A protein surface that mixes exposed hydrocarbon with polar groups poses a double problem: a binder must cover the greasy side chains without crowding them, and must also accommodate the charges and backbone atoms nearby. The target here, a carrier domain-containing protein from Bacillales, offered such a site, with leucines, valines and isoleucines lying among serines and acidic residues on helices and adjoining loops.

Target sequence: MREKLLELVLKTIDEFNIAYQQKLPLEKGEETPLYGKDGVVDSLGLVSLIVMIEQAIEDEWEVSLILADERALSQKTSPFLNVSLLVNYINSLMDEEIPVWTDRSL

The starting binder, a helical miniprotein of 94 residues: SYREEVETFKEELIEFLKKFLARRNVRDEDEVDSVIKNSVKAIAKKYVDDEEDEDEAEFKVYAILAEDFDVMFEFLAALLKEAAKVVAERAAAQ

Computed backbone of the complex, before any changes:
Amino acid sequence: MREKLLELVLKTIDEFNIAYQQKLPLEKGEETPLYGKDGVVDSLGLVSLIVMIEQAIEDEWEVSLILADERALSQKTSPFLNVSLLVNYINSLMDEEIPVWTDRSL
Amino acid sequence: SYREEVETFKEELIEFLKKFLARRNVRDEDEVDSVIKNSVKAIAKKYVDDEEDEDEAEFKVYAILAEDFDVMFEFLAALLKEAAKVVAERAAAQ
């Protein structure tokens, strides 16, 4: 399931780049920076992308995740620094929401 | 100017928030305004000290939101709580 989640996130970033004329460097795959020193987007841009990802997840798995909340802010390392951290965070949330989420890819 | 830049950001953010709130079943203009204002007040209470002018406190909140992603997330979390209250009040009135 993590692999499908990564594909969905990268696809959503591609759509974001087109819709908002952004140049998030998708060639970096999981290492694609989002927020921070190497990030290209401002605060509104990042929030817009996160909501796009929330919508994509709901469309694909019918789960209403809220990524923009205080739980995300309480993480030791921000999940919004790059794609890998974001996918790992979402994967942990999905594991809470859907029984056997990790096992469904077996 | 700086104030003009913050006002432009505010206008762009409000357009985003209208779409964000519509997905949460908050579409009425008065409800949207109430949710946004209450959320701004919540952030002002936490991050804006000793500003008695409500309009200036609001400006300072938007200035912070433009620069601080962590505070932007706190704002969105507050917005979701306010939106849930509006939806619950609407359901109870039926």
């Amino acid at each position: 399931m993590r692999e499908k989640l990564l594909e969905l996130v990268l696809k959503t970033i591609d759509e974001f780049n087109i819709a908002y004329q952004q140049k998030l460097p998708l060639e970096k795959g999981e290492e694609t920076p989002l927020y921070g020193k190497d990030g290209v987007v401002d605060s509104l841009g990042l929030v817009s992308l996160i909501v796009m990802i929330e919508q994509a997840i709901e469309d694909e798995w019918e789960v209403s995740l809220i990524l923009a909340d205080e739980r995300a802010l309480s993480q030791k390392t921000s999940p919004f620094l790059n794609v890998s951290l974001l996918v790992n965070y979402i994967n942990s949330l999905m594991d809470e929401e859907i029984p056997v989420w990790t096992d469904r890819s077996l | 100017s700086y104030r003009e830049e913050v006002e432009t950001f505010k206008e762009e953010l409000i357009e985003f928030l209208k779409k964000f709130l519509a997905r949460r079943n908050v579409r009425d203009e008065d409800e949207v305004d109430s949710v946004i204002k209450n959320s701004v007040k919540a952030i002002a209470k936490k991050y804006v000290d000793d500003e008695e002018d409500e309009d200036e406190a609001e400006f300072k909140v938007y200035a912070i939101l433009a620069e601080d992603f962590d505070v932007m997330f706190e704002f969105l979390a507050a917005l979701l709580k306010e939106a849930a209250k509006v939806v619950a009040e609407r359901a109870a009135a039926q």

All structures and effects on binding were computed rather than measured. Each design added one mutation to the reference, meaning the best binder up to that point. In the starting model, binder helix 1 lay against the target helix carrying L44, V47 and V51, the end of helix 3 met target S43, and helix 4 reached across to the target's loops.

The L80E mutation left predicted binding about the same. On binder helix 4, L80 had rested against target I66, whereas the glutamate found no lasting partner, and binder F20 also lost touch with target V51. The leucine's contact was apparently worth little, and the starting binder remained the reference.

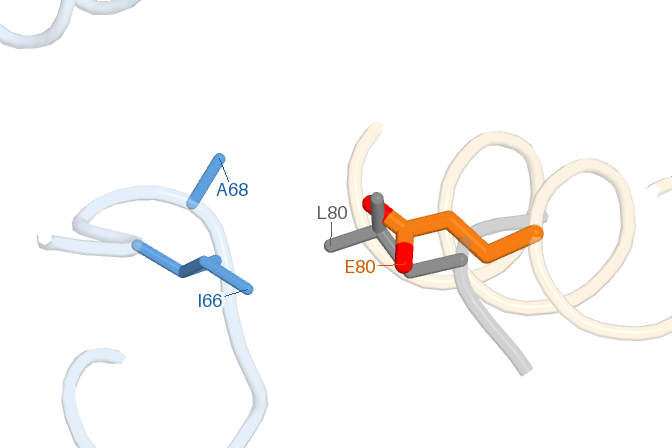
Binder mutation L80E is shown near target I66 and A68, with the old side chain in gray, the new one in orange and target residues in blue. Only one of the repeated predictions is pictured each time, with dashes for its possible hydrogen bonds; the description keeps to bonds found in a majority of the models.

F73E, also on helix 4, brought a predicted loss. The phenylalanine had sat among target I50, A68, L73 and F80, and with glutamate there the binder could not be placed reliably. A likely reason is that a carboxylate gives up favorable interactions with water on entering such a nonpolar patch and receives little in return. The mutation was dropped.

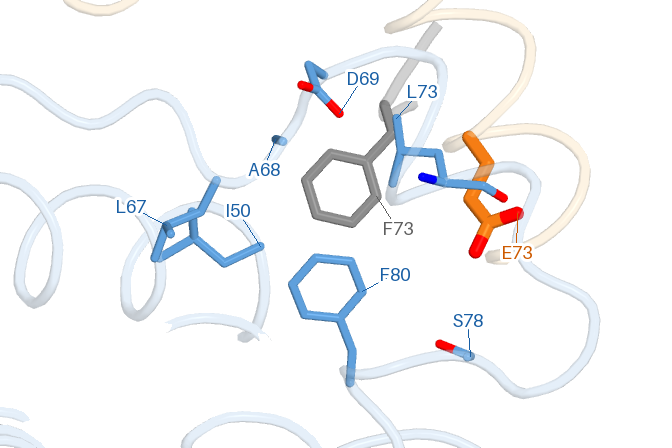
Binder mutation F73E is shown with target I50, A68, L73 and F80.

With A66I, at the end of binder helix 3, the prediction was essentially unchanged. Both alanine and isoleucine hydrogen-bonded to target S43 through their backbone. A main-chain bond can survive a change of side chain, which probably explains the tolerance. The reference kept its alanine.

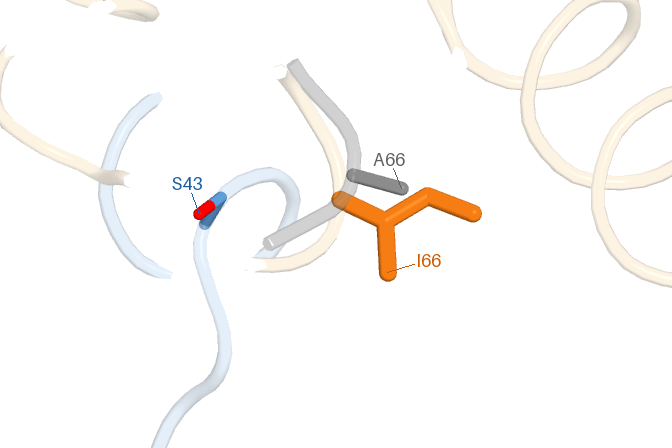
Binder mutation A66I appears beside target S43.

F69R was neutral in the prediction and was not retained. At the start of binder helix 4, F69 had lain against target Y35, S43, L46, V47 and F80. Arginine instead touched target Y35, D42 and S43 and hydrogen-bonded to the backbone of L34, Y35, G36 and V41. Elsewhere, binder D70 gained a hydrogen bond to target Y35. The new polar interactions may only have repaid the lost hydrophobic packing, so added hydrogen bonds should not be read automatically as progress.

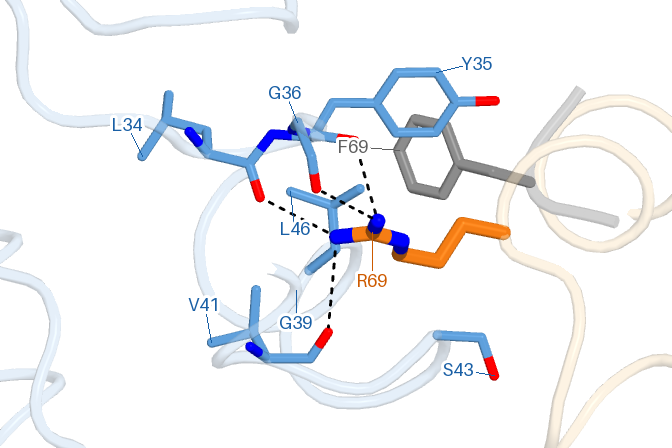
Binder mutation F69R is drawn with target L34, Y35, G36, V41 and S43.

A large predicted gain came with F16L, on binder helix 1. The phenylalanine had contacted target L44, V47, S48 and V51, and leucine kept all of these but V51. Its neighbors became more involved, with binder L13 reaching target L44 and binder K19 taking up V51. One reading is that the rigid ring was too bulky for the space between the helices, and that a smaller side chain let the surrounding residues settle. This design became the reference.

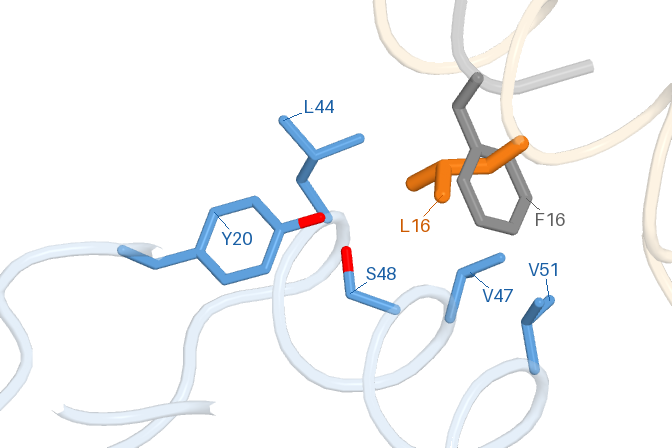
Binder mutation F16L is shown facing target L44, V47, S48 and V51.

F69P added a further predicted gain and was carried forward. In the new reference, binder F69 touched target Y35, D42 and S43. Proline touched only Y35, while binder R23 picked up a hydrogen bond to target S64. The local contacts do not explain the improvement. Proline restricts the backbone and is often comfortable in the first turn of a helix, so it may have helped set the start of helix 4 in a way that phenylalanine and arginine could not.

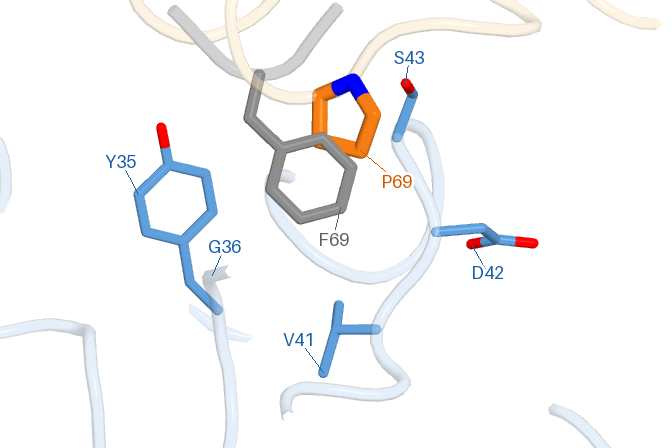
Binder mutation F69P is shown beside target Y35, D42 and S43.

The design carrying L80T also gave a predicted gain. Binder L80 by now lay against target D69 and L73; threonine kept the D69 contact and hydrogen-bonded to the backbone of target A68. Binder F9, F20 and M72 gained packing on target S43, V51 and L46, respectively, while binder R23 and R24 lost contacts with the target loop, including the bond from R24 to A68. A short side chain with a hydroxyl plausibly suited this exposed backbone better than leucine or the longer, charged glutamate. The reference now carried F16L/F69P/L80T.

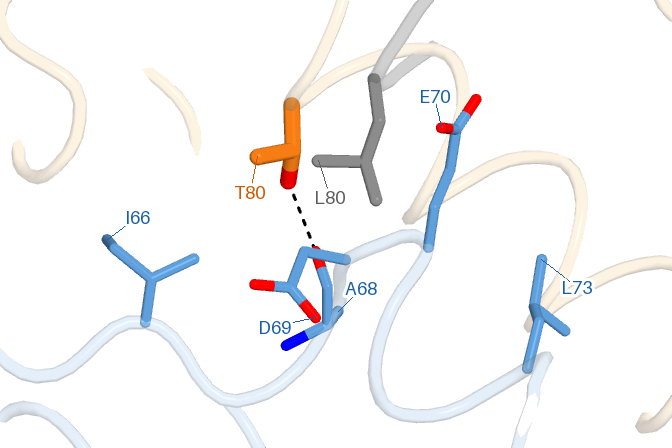
Binder mutation L80T appears with target A68, D69 and L73.

D68E made no appreciable difference to the prediction and was set aside. This binder residue, in the loop before helix 4, only grazed target S43 as either aspartate or glutamate. Lengthening the side chain preserved its charge and found no new partner.

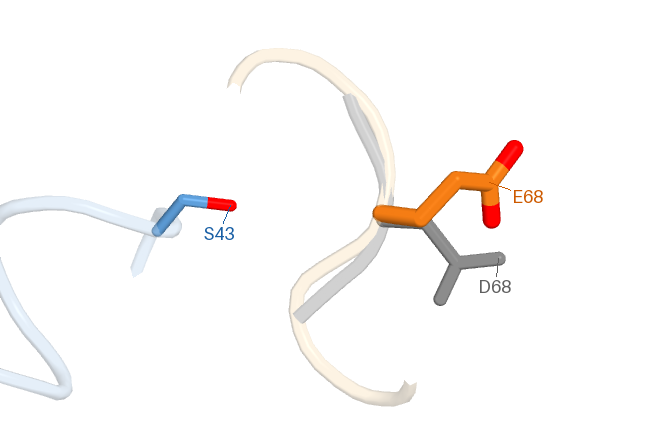
Binder mutation D68E is drawn next to target S43.

Predicted binding held level with A77I, on binder helix 4. Alanine had contacted target D69 and L73, and isoleucine extended this to A68 and E70, with binder K81 also reaching E70. However, binder L76 lost its packing on target A68, and binder T80 lost its hydrogen bond there. The larger residue seems to have made its contacts at its neighbors' expense, and A77 stayed.

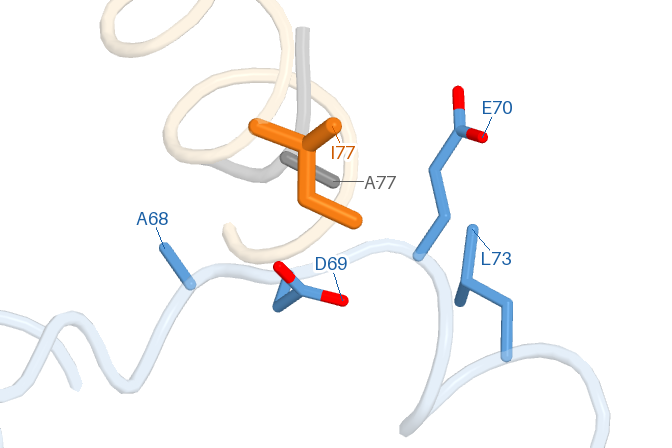
Binder mutation A77I is shown with target A68, D69, E70 and L73.

F9V produced neither a predicted gain nor a loss. On binder helix 1, F9 had touched target S43 and L44. Valine held on to L44, and binder P69 came into contact with S43. A smaller hydrophobic residue appeared sufficient here, but the reference was left as it was.

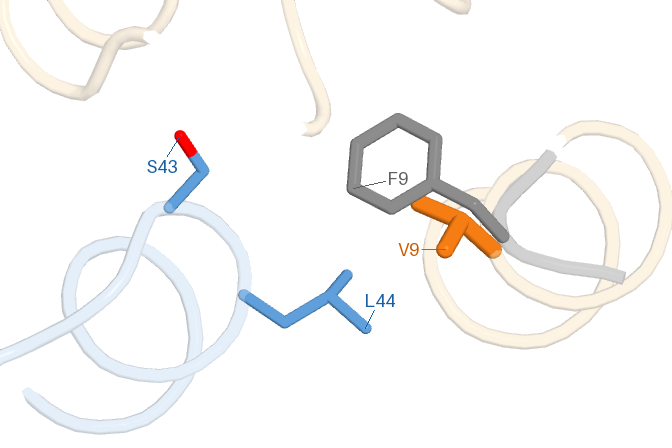
Binder mutation F9V appears alongside target S43 and L44.

F73W resulted in a predicted loss and was discarded. Tryptophan contacted the same target residues as phenylalanine, namely L46, I50, A68, A72, L73 and F80, so the identity of the partners offers no explanation. The larger indole may have fitted the patch awkwardly, or placed its polar NH in nonpolar surroundings.

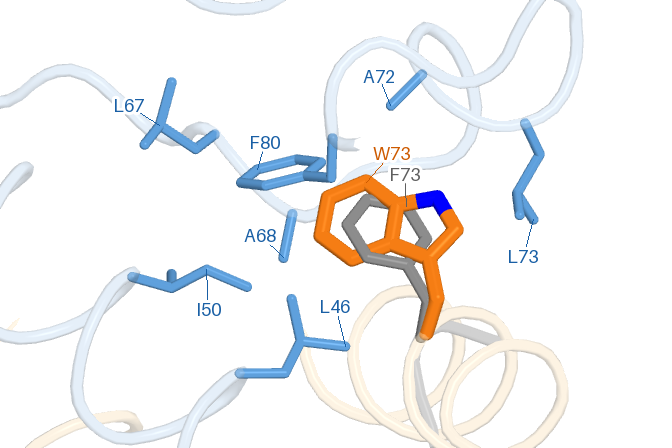
Binder mutation F73W is drawn among target L46, I50, A68, A72, L73 and F80.

L16F, which restored the starting residue on binder helix 1, led to a predicted loss. In this comparison leucine touched target V47 and S48, and phenylalanine touched both and reached target Y20 as well. The ring thus fared worse despite its wider reach, supporting the inference that its size or shape was unsuitable. L16 was retained.

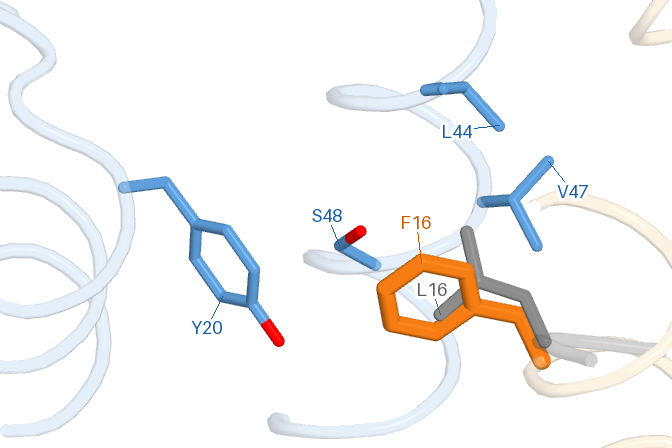
Binder mutation L16F is shown with target Y20, L44, V47 and S48.

For F73L, the outcome was a predicted gain. The binder's new leucine kept target L46 and F80, added Y35, and gave up I50, A68, A72 and the target's own L73. Binder F9 also released target S43, and binder M72 released target L46. Taken with the glutamate and tryptophan results, this suggests that the position needed a nonpolar side chain of moderate size, with fit mattering more than reach. The design became the reference.

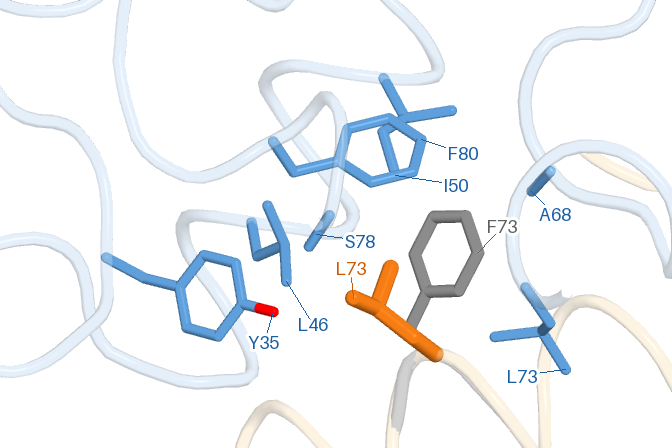
Binder mutation F73L appears among target Y35, L46, I50, A68, L73 and F80.

L16A left the prediction roughly where it stood. Leucine had packed against target L44, V47 and S48, which alanine merely brushed. Binder F9, L13 and K19 lost contacts with target L44, V47 and V51, respectively, while binder D70 gained one with target Y35. The thinner packing carried no evident penalty, suggesting that the earlier benefit at position 16 owed more to removing phenylalanine than to anything specific to leucine. The reference kept L16.

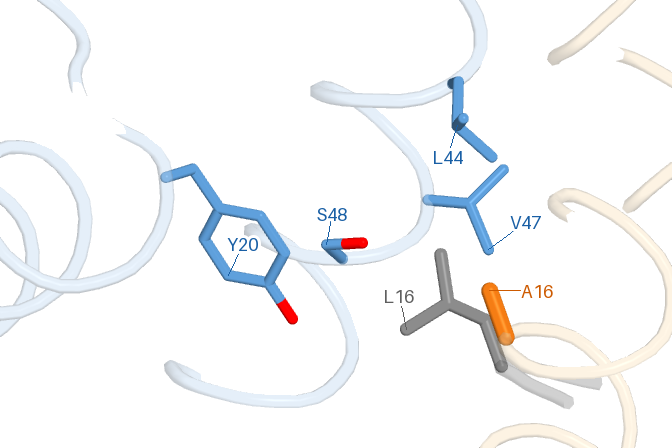
Binder mutation L16A is drawn opposite target L44, V47 and S48.

D68E, now made on the reference containing F73L, was again neutral in the prediction. Either acidic residue made only glancing contact with target S43, so the change on helix 4 had apparently given this loop position no new role. The mutation was not kept.

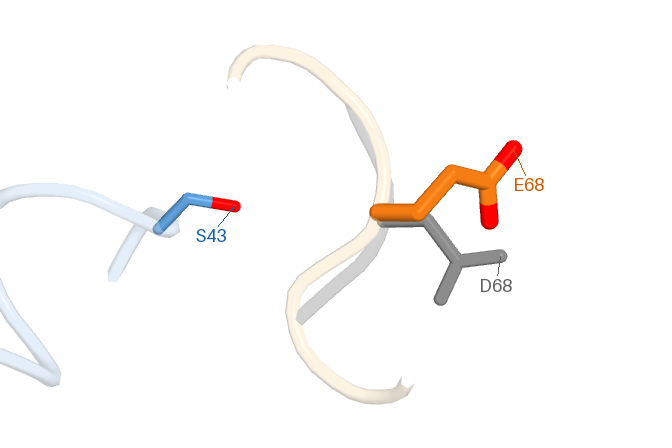
Binder mutation D68E is shown near target S43.

No clear predicted change followed A66M. Alanine at the end of binder helix 3 was by now only marginally in contact with target S43, and methionine did no more despite its length. As with isoleucine, the extra hydrocarbon seemed to have nothing to cover, and alanine remained.

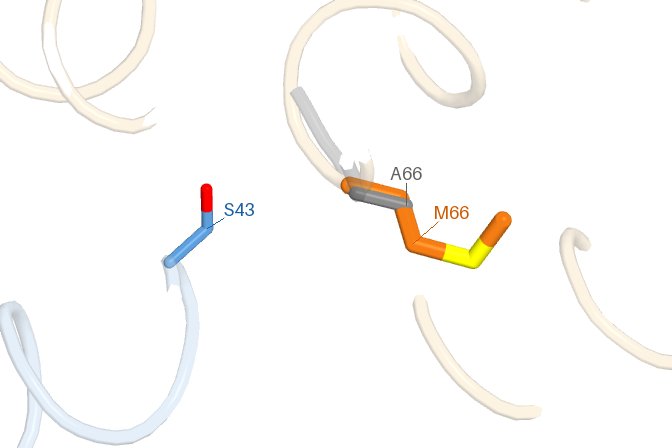
Binder mutation A66M appears next to target S43.

The D68N design was predicted to bind about as well as the reference and did not replace it. Asparagine skimmed target S43 just as aspartate had, and binder D70 gained packing against target Y35. Removing the negative charge at this loop position appeared to matter as little as extending it.

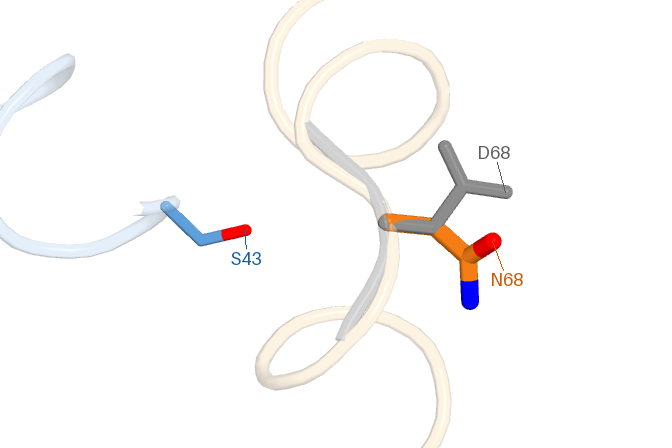
Binder mutation D68N is drawn beside target S43.

E12H had little predicted effect, and E12 was kept. Both glutamate and histidine lay against target L44 from binder helix 1. A leucine side chain offers no charge or hydrogen-bonding partner, so the contact probably relied on simple packing that either residue could supply.

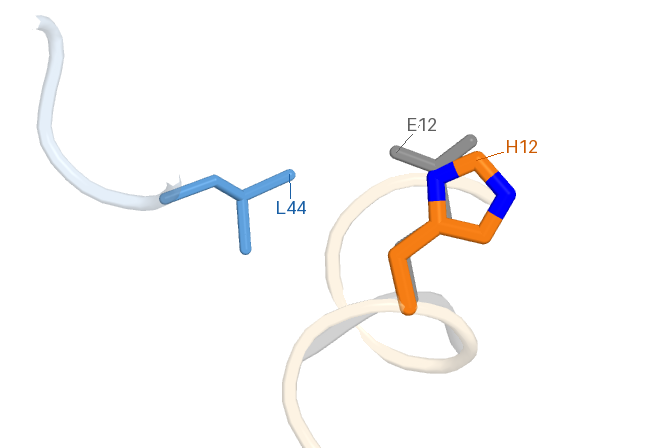
Binder mutation E12H is shown with target L44.

With F20L, predicted binding stayed about even. Binder F20, on helix 1, had contacted target V51 and A68, and leucine retained only V51. Meanwhile binder R23 gained a hydrogen bond to the backbone of target E54, and binder T80 reached target I66, perhaps offsetting the lost contact. Exchanging phenylalanine for leucine was therefore no general recipe, and the mutation was not adopted.

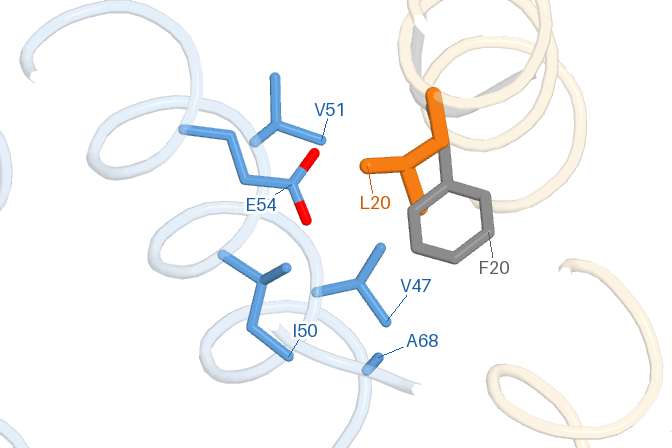
Binder mutation F20L appears with target V47, I50, V51, E54 and A68.

The best design overall carried F16L/F69P/F73L/L80T. It showed a large predicted gain over the starting binder, and its interface was modelled with confidence.

Its sequence: SYREEVETFKEELIELLKKFLARRNVRDEDEVDSVIKNSVKAIAKKYVDDEEDEDEAEFKVYAILAEDPDVMLEFLAALTKEAAKVVAERAAAQ

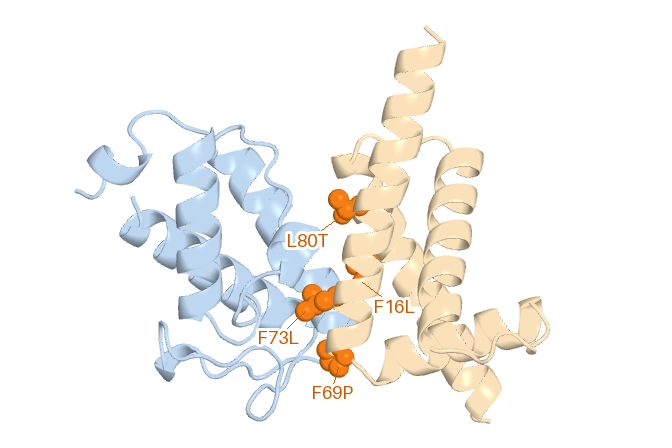
The whole final complex is shown with the target in pale blue, the binder in pale orange and the side chains that differ from the start as orange spheres.

The predictions favored a binder that covered the target's hydrophobic surface without excess bulk. From helix 1, binder F9, E12, L13, L16, K19 and F20 covered the strip formed by target L44, V47 and V51. Position 16 was best served by a nonaromatic residue, with leucine and alanine performing alike. Beyond that strip, binder R23 and R24 formed salt bridges with target E54, and R23 also with E58, although neither arginine was tested by mutation.

On helix 4, the predictions favored proline at position 69 against target Y35, leucine at 73 against target Y35, L46 and F80, and threonine at 80, hydrogen-bonded to the backbone of target A68. Binder M72 and L76 covered target V47, binder D70 hydrogen-bonded to target Y35, and the backbone of binder L65 bonded to target S43, though these positions too went unvaried. Larger side chains at binder positions 66 and 77 and changes at 68 offered no predicted advantage. The choices to avoid were phenylalanine at binder position 16 and either a negative charge or a bulky aromatic ring at 73.